# Editing a nanobody against a helix-turn-helix protein

The starting design is a 118-residue nanobody (VHH) that sits with all three CDR loops against the helices of a helix-turn-helix protein from Betaproteobacteria, while its framework meets the target's tail.

The target sequence is: MRPSTNQPLMEALALELKVRRRELGLTQEDLAGRCNLDRPYISLIEVARKQPTLSVLYRLSEALELPLSCFMGRVQARYQNEHAMSQLTSTNSATDSVGGPAVEQS

The starting nanobody is: QVQLQESGGGLVQAGGSLRLSCTTSGFTSDDYLLSWFRQAPGEEREFVGRIYWLGDFTRYADSVKGRFTISRDNAKNTFYLQMNSLKTEDTAVYYCAARSFSPRSPYWGQGTQVTVSS

Predicted structure:
């Protein structure tokens, strides 16, 4: 099966969009107005149901007062953090022998 | 100081249901990835599922899909693991964990025992 979307990446975009919008005190309607997009379209991105085009991403970054590279860098970092969390196993708890979670020590 | 406290563990018969809670405190931001893990005796700690605090973006291990559901109540600073159709192989200590956006080690709860009897 050929991959069509990367859902974890769309979720990272959704979260970063919401976080940055809140940092600026913008409602979804405010952001939609800045981008000349419908509020329902912003909502679909923020629930990870719509993958925006490159052109839409650029317009969003301008409306969010960030360079595209900075906005996408934040999205990438969030995506990588989720991946790292899902890889946690007992190998990250090298001294886990008794009681609660191990504390890493040098 | 960030703290996580699990509750709701116990003994349940196979086919039954149980809901675990993880109450969070001390977070300065609501931008967290919240996860459930479990560890059976003699086994490695295993990922069960996760949810983002700021969204209903869930993911589950294949072994629990369709039976377990993660949800949250932001007003109570609590997230939940609803476990249905429990099997004896679900017996484990269940841990909640949280990780902020920054690249630090996750915060862990103390664990709650779930025992599924046949």
């Amino acid at each position: 099966m050929r991959p069509s979307t990367n859902q974890p990446l769309m979720e990272a975009l959704a979260l970063e969009l919401k976080v940055r919008r809140r940092e600026l005190g913008l409602t979804q309607e405010d952001l939609a107005g800045r981008c000349n997009l419908d509020r329902p379209y912003i909502s679909l991105i923020e629930v990870a149901r719509k993958q925006p085009t490159l052109s839409v991403l650029y317009r969003l970054s301008e409306a969010l007062e960030l360079p595209l590279s900075c906005f996408m860098g934040r999205v990438q970092a969030r995506y990588q953090n989720e991946h790292a969390m899902s890889q946690l196993t007992s190998t990250n708890s090298a001294t886990d022998s008794v009681g609660g979670p191990a504390v890493e020590q040098s | 100081q960030v703290q996580l406290q699990e509750s709701g563990g116990g003994l349940v018969q196979a086919g039954g249901s149980l809901r675990l809670s993880c109450t969070t405190s001390g977070f300065t931001s609501d931008d967290y990835l919240l996860s459930w893990f479990r560890q059976a005796p003699g086994e490695e700690r295993e990922f069960v599922g996760r949810i983002y605090w700021l969204g209903d973006f869930t993911r589950y291990a294949d072994s629990v899909k369709g039976r377990f559901t993660i949800s949250r109540d932001n007003a109570k600073n609590t997230f939940y693991l609803q476990m249905n159709s429990l099997k004896t192989e679900d017996t484990a200590v269940y841990y909640c964990a949280a990780r902020s956006f920054s690249p630090r080690s996750p915060y862990w709860g103390q664990g709650t025992q779930v025992t599924v009897s046949s």

Residues are numbered sequentially along each chain, not by an antibody scheme. In CDR1, D30 and D31 pair with target R22 and R78. In CDR2, R50 pairs with target E11 and E82, and F57 lies on a patch around target L15. CDR3 follows the target from A77 to L88. All structures and binding effects here are computed, and none has been measured in an experiment.

Each mutant is made from the current lead, which at first is the starting design.

## 1. What does R50->Y/S100->R do?

Binder R50 forms salt bridges with target E11 and E82, while binder S100 only grazes target N81. The mutant is expected to be a weaker binder, so the starting design stays. Its placement on the target is uncertain. Losing a positive charge between two glutamates is a plausible cost, but the two edits cannot be judged separately.

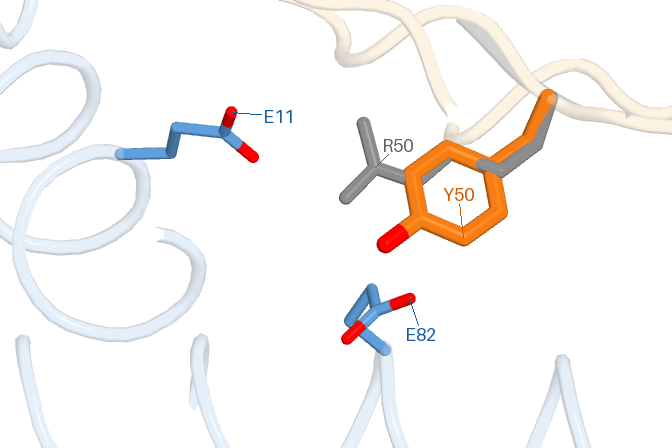
R50->Y is laid onto the earlier design's pose near target E11 and E82, with the old side chain gray, the new one orange and target residues blue. Throughout, dashed lines are the polar contacts of just the one model drawn; only those that persist from model to model count as bonds in the text.

## 2. How does R104->T/P106->V fare?

In CDR3, R104 has no lasting contact, and P106 rests on target M85 and L88. This mutant is expected to be a stronger binder and becomes the current lead. T104 brushes target N81, and V106 lies against M85. Elsewhere, binder D31 gains contact with target V19, and binder R99 hydrogen-bonds to the backbone of N81. The loop may settle more favorably, though neither edit can be credited alone.

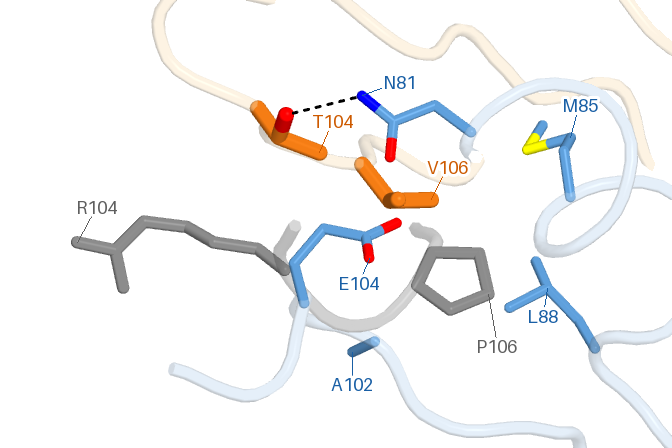
R104->T/P106->V is shown with target N81, M85, L88, A102 and E104.

## 3. What happens with D31->N?

D31 in CDR1 touches target V19 and forms a salt bridge with R78. A weaker binder is expected, and D31 stays. No reliable pose emerges, but asparagine has nearly the same shape without the charge, which suggests that the pairing with R78 matters.

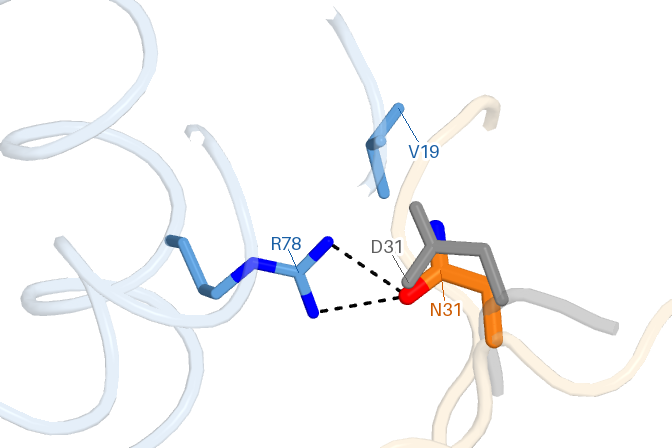
D31->N is shown with target V19 and R78.

## 4. What is the effect of F57->L?

F57 in CDR2 covers target E11, A14, L15, V47 and A48. With leucine, the nanobody is expected to be a much weaker binder, and the edit is dropped. The mutant cannot be placed with confidence. Leucine is still hydrophobic, but it probably cannot span this patch as a flat ring does.

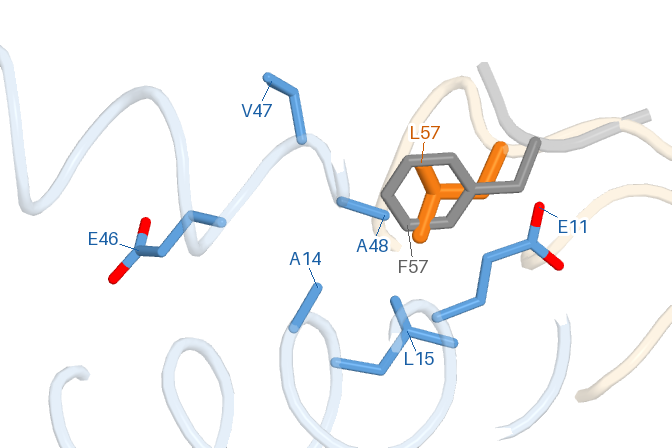
F57->L appears beside target E11, A14, L15, E46, V47 and A48.

## 5. How does D31->I compare?

Binder D31, which meets target V19 and R78, now becomes a branched hydrophobic residue. The result is expected to be a much weaker binder than the current lead, which stands. Its contacts are uncertain. Isoleucine might suit V19, but it offers R78 neither a charge nor a hydrogen bond, which may be why it costs more than asparagine.

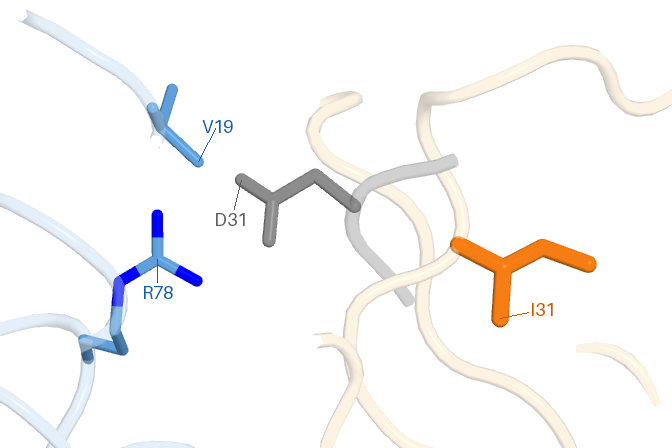
D31->I is laid onto the earlier pose beside target V19 and R78.

## 6. What comes of L54->Q/T104->K?

Binder L54 hydrogen-bonds through its backbone to target K18, and binder T104 lightly touches target N81. Together the edits are expected to give a much weaker binder, and neither is kept. There is no dependable pose. A polar residue at 54 or the return of positive charge at 104 could be responsible.

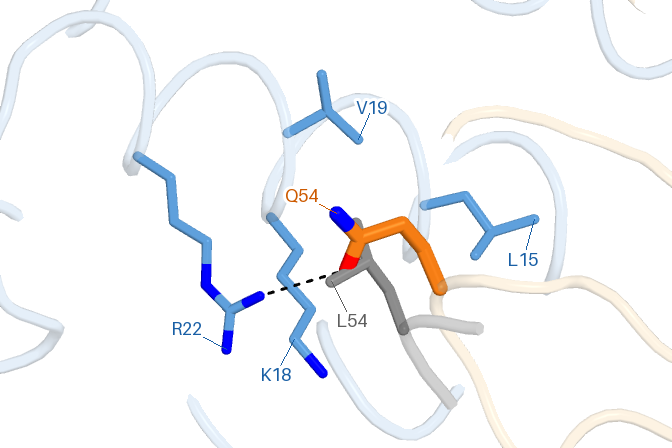
The L54->Q edit is shown with target L15, K18, V19 and R22.

## 7. What does L33->M change?

In the current lead, L33 of CDR1 rests against target M85. The methionine version is expected to be a stronger binder and is carried forward. M33 meets the same residue, while the pose shifts and binder R99 loses its hydrogen bond to the backbone of target N81. A flexible, unbranched chain may fit M85 better, although the contacts show no clear gain.

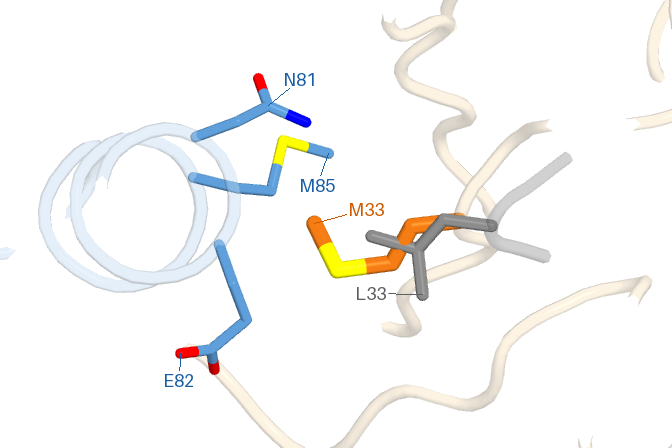
L33->M is shown with target N81, E82 and M85.

## 8. What about L54->M?

L54 in CDR2 holds target K18 through a backbone hydrogen bond. Here methionine is expected to make a weaker binder, so leucine remains. M54 keeps that bond and adds contact with target L15 and V19, but the pose shifts. The extra packing may come at the expense of the overall fit.

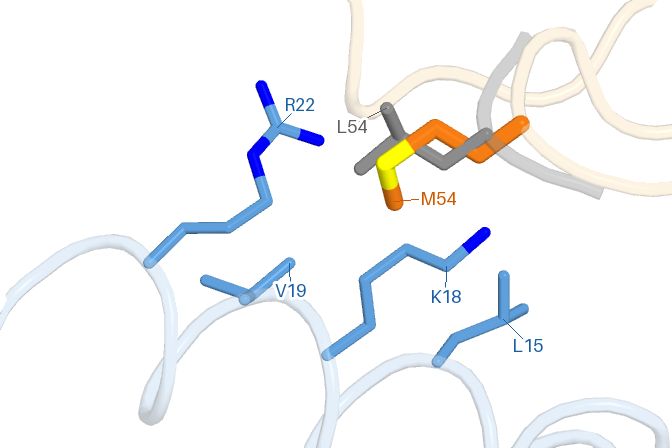
L54->M appears with target L15, K18, V19 and R22.

## 9. How does L54->Y fare?

An aromatic residue replaces binder L54, whose backbone bonds to target K18. The mutant is expected to be a much weaker binder and is set aside. Y54 lies on target L15 and K18 and hydrogen-bonds to the backbone of E46, but the bond to K18 is gone. Binder F37 also trades target T89 for L88. The bulky ring probably displaces the CDR2 backbone.

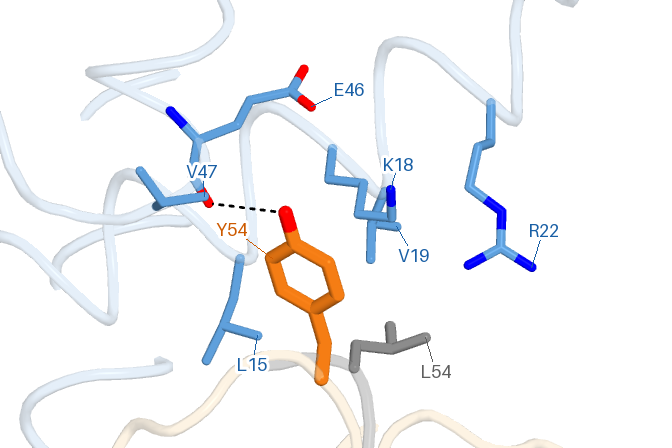
L54->Y is shown with target L15, K18, V19, R22, E46 and V47.

## 10. What happens with F57->N/R99->K?

Binder F57 covers the patch around target L15 and V47, while binder R99 hydrogen-bonds to target N81 and lies along N81 and M85. A much weaker binder is expected, leaving the current lead in place. The pose is unresolved. Trading the ring for a small polar group is a likely cause, though the lysine may contribute.

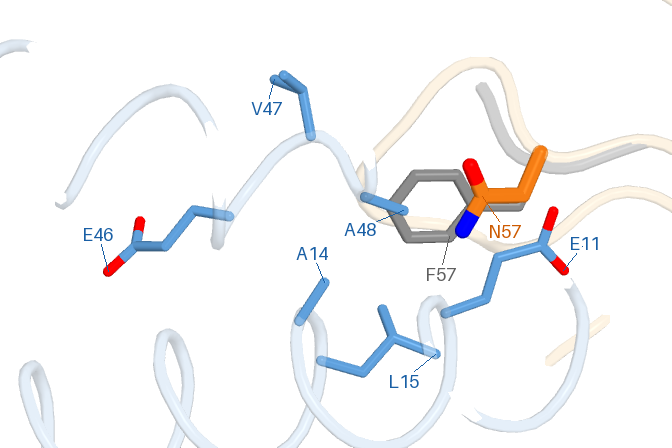
F57->N is laid onto the earlier pose among target E11, A14, L15, E46, V47 and A48.

## 11. What does M33->N do?

Binder M33 sits against target M85. With asparagine, the design is expected to be a much weaker binder, so M33 is retained. The new contacts cannot be assigned reliably. Leucine and methionine both offer M85 a nonpolar surface, which a short, polar amide presumably cannot supply.

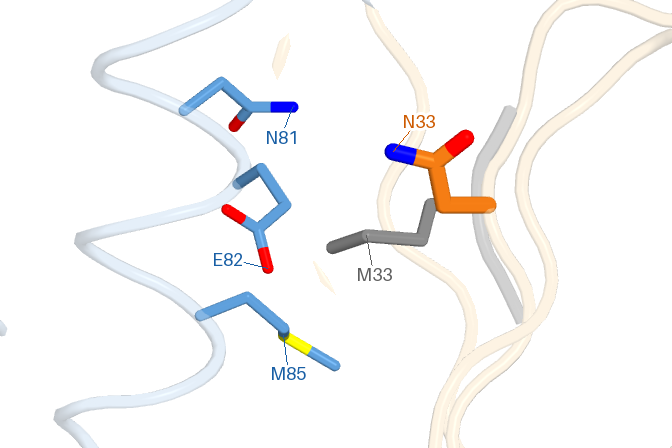
M33->N is laid onto the earlier pose beside target N81, E82 and M85.

## 12. What is the effect of Y52->F/F57->L?

Both CDR2 rings touch target L15, and F57 also reaches E11, A14, V47 and A48. This mutant is expected to be a much weaker binder and is discarded. It has no well-defined pose. F57->L alone is similarly costly in mutant 4, so little can be learned about removing the hydroxyl of Y52.

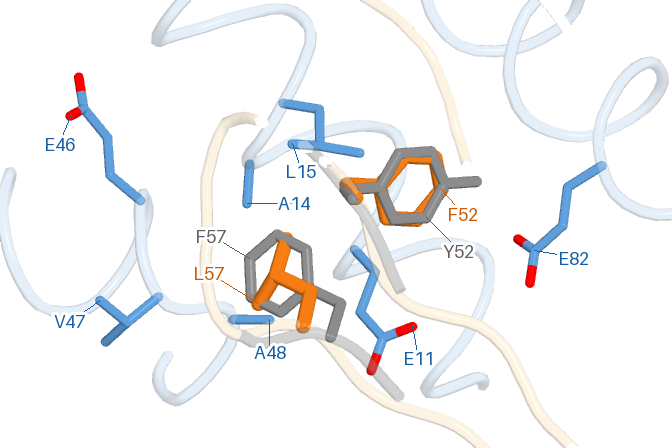
Y52->F/F57->L is shown with target E11, A14, L15, E46, V47, A48 and E82.

## 13. How does D30->L compare?

D30 in CDR1 forms a salt bridge with target R22. Leucine is expected to give a weaker binder, and the aspartate stays. L30 only skims R22, the pose shifts, and binder F37 loses contact with target T89. The missing charge pair is the simplest explanation.

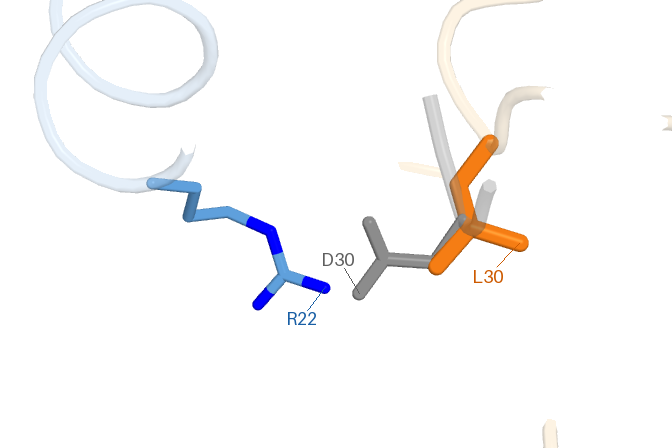
D30->L appears beside target R22.

## 14. What comes of S105->T?

S105 in CDR3 makes no persistent contact with the target. The mutant is expected to be a stronger binder and takes over as the current lead. T105 makes none either, so contacts do not explain the gain. Its small, branched side chain might help shape the loop.

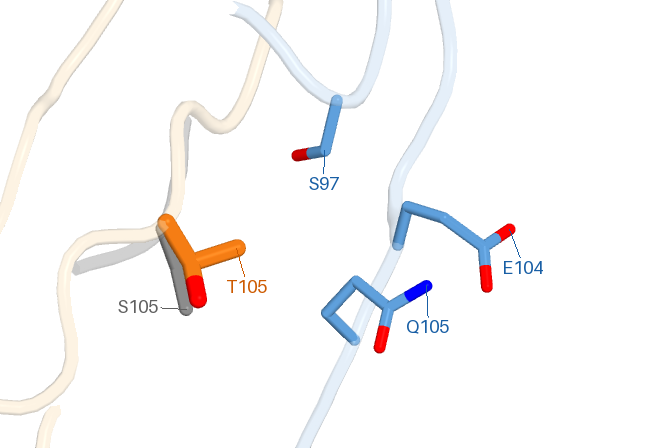
S105->T is shown with target S97, E104 and Q105.

## 15. What does S35->V change?

S35 in CDR1 just reaches target M85. The valine version is expected to be a weaker binder and is not kept. V35 packs against M85, and its neighbors rearrange: binder F47 moves from target S86 to T89, binder Y52 gains a hydrogen bond to target E82, and binder R50 stops packing against E82. The added bulk may disturb an already close fit.

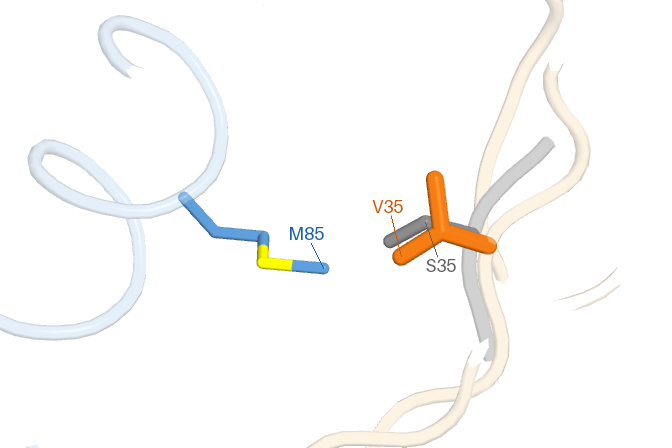
S35->V appears beside target M85.

## 16. What about F57->Y?

This edit adds a hydroxyl to the binder ring that lies on target E11, A14, L15, V47 and A48. A much weaker binder is expected, so F57 stays. No trustworthy pose is found. The largely nonpolar patch may have neither room nor a suitable partner for the hydroxyl.

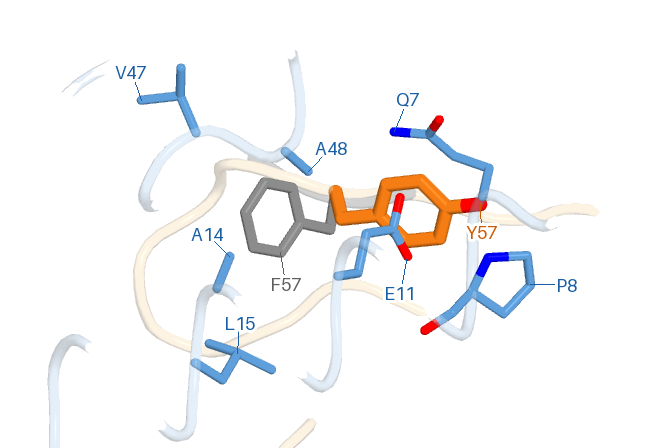
F57->Y is laid onto the earlier pose among target Q7, P8, E11, A14, L15, V47 and A48.

## 17. How does F57->L fare alongside M33 and T105?

In the current lead, F57 still spans target E11, A14, L15, V47 and A48. The mutant is again expected to be a much weaker binder and is dropped. L57 reaches only E11 and L15, the pose shifts, and hydrogen bonds are lost from binder L54 to target K18 and from binder R59 to target S86. This suggests that the ring positions much of CDR2.

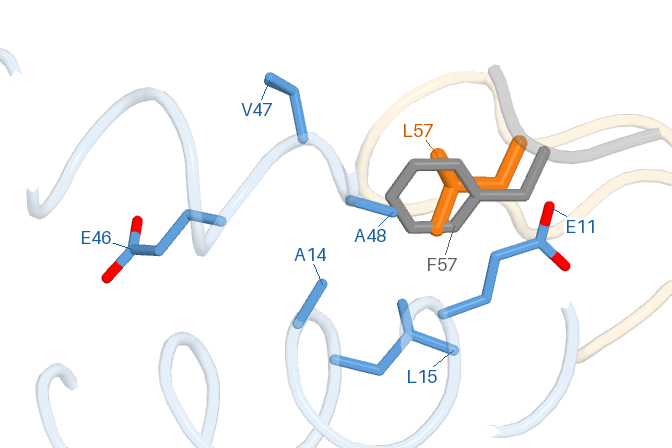
F57->L is shown with target E11, A14, L15, E46, V47 and A48.

## 18. What happens with T105->H?

Binder T105 has no regular partner on the target. With histidine, the nanobody is expected to be a weaker binder, and threonine remains. H105 finds no partner either, though the pose shifts. The contacts offer no reason, but the larger side chain could alter the shape of CDR3.

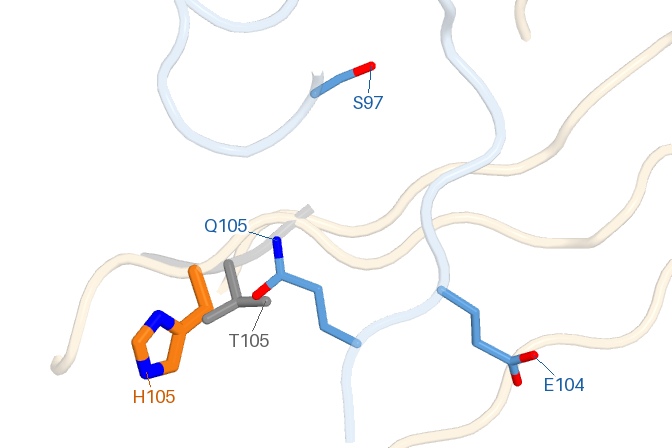
T105->H appears with target S97, E104 and Q105.

## 19. What does G55->A do?

G55 in CDR2 has no stable contact with the target. The alanine mutant is expected to be a stronger binder and becomes the current lead. A55 lightly touches target L15. That small contact may help, as may a less flexible backbone near binder L54 and F57.

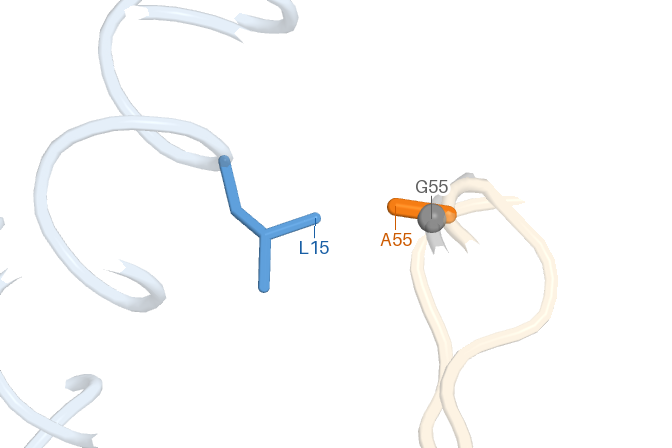
G55->A is shown beside target L15.

## Which design comes out on top?

The best design carries L33->M/G55->A/R104->T/S105->T/P106->V. It is expected to be a much stronger binder than the starting design, and its interface is predicted with confidence.

Its sequence is: QVQLQESGGGLVQAGGSLRLSCTTSGFTSDDYMLSWFRQAPGEEREFVGRIYWLADFTRYADSVKGRFTISRDNAKNTFYLQMNSLKTEDTAVYYCAARSFSPTTVYWGQGTQVTVSS

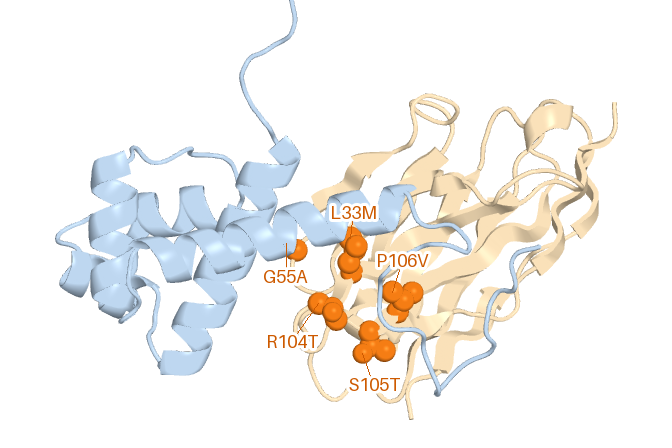
The whole final complex has the target in pale blue and the binder in pale orange, with side chains that differ from the start as orange spheres.

## What does this target want from a binder?

The predictions favor phenylalanine at binder position 57, spread over target E11, A14, L15, V47 and A48. Even leucine and tyrosine are expected to weaken binding greatly. They also favor complementary charges: aspartates at binder 30 and 31 for target R22 and R78, and probably arginine at 50 for target E11 and E82, though R50 is changed only alongside another edit.

Around target M85, the predictions prefer methionine at binder 33 and a small serine at 35, with binder F37, R99 and V106 completing the packing. V106 is supported only together with T104. In CDR2 they favor leucine at 54, its backbone bonded to target K18, followed by alanine at 55. Threonine is preferred at binder 105 despite having no lasting contact.

The edits to avoid, by these predictions, are those that replace F57, remove either CDR1 acid, put a short polar residue at 33, or add bulk at 35 or 54. More contact at one residue need not mean stronger predicted binding when the surrounding interface moves to make room.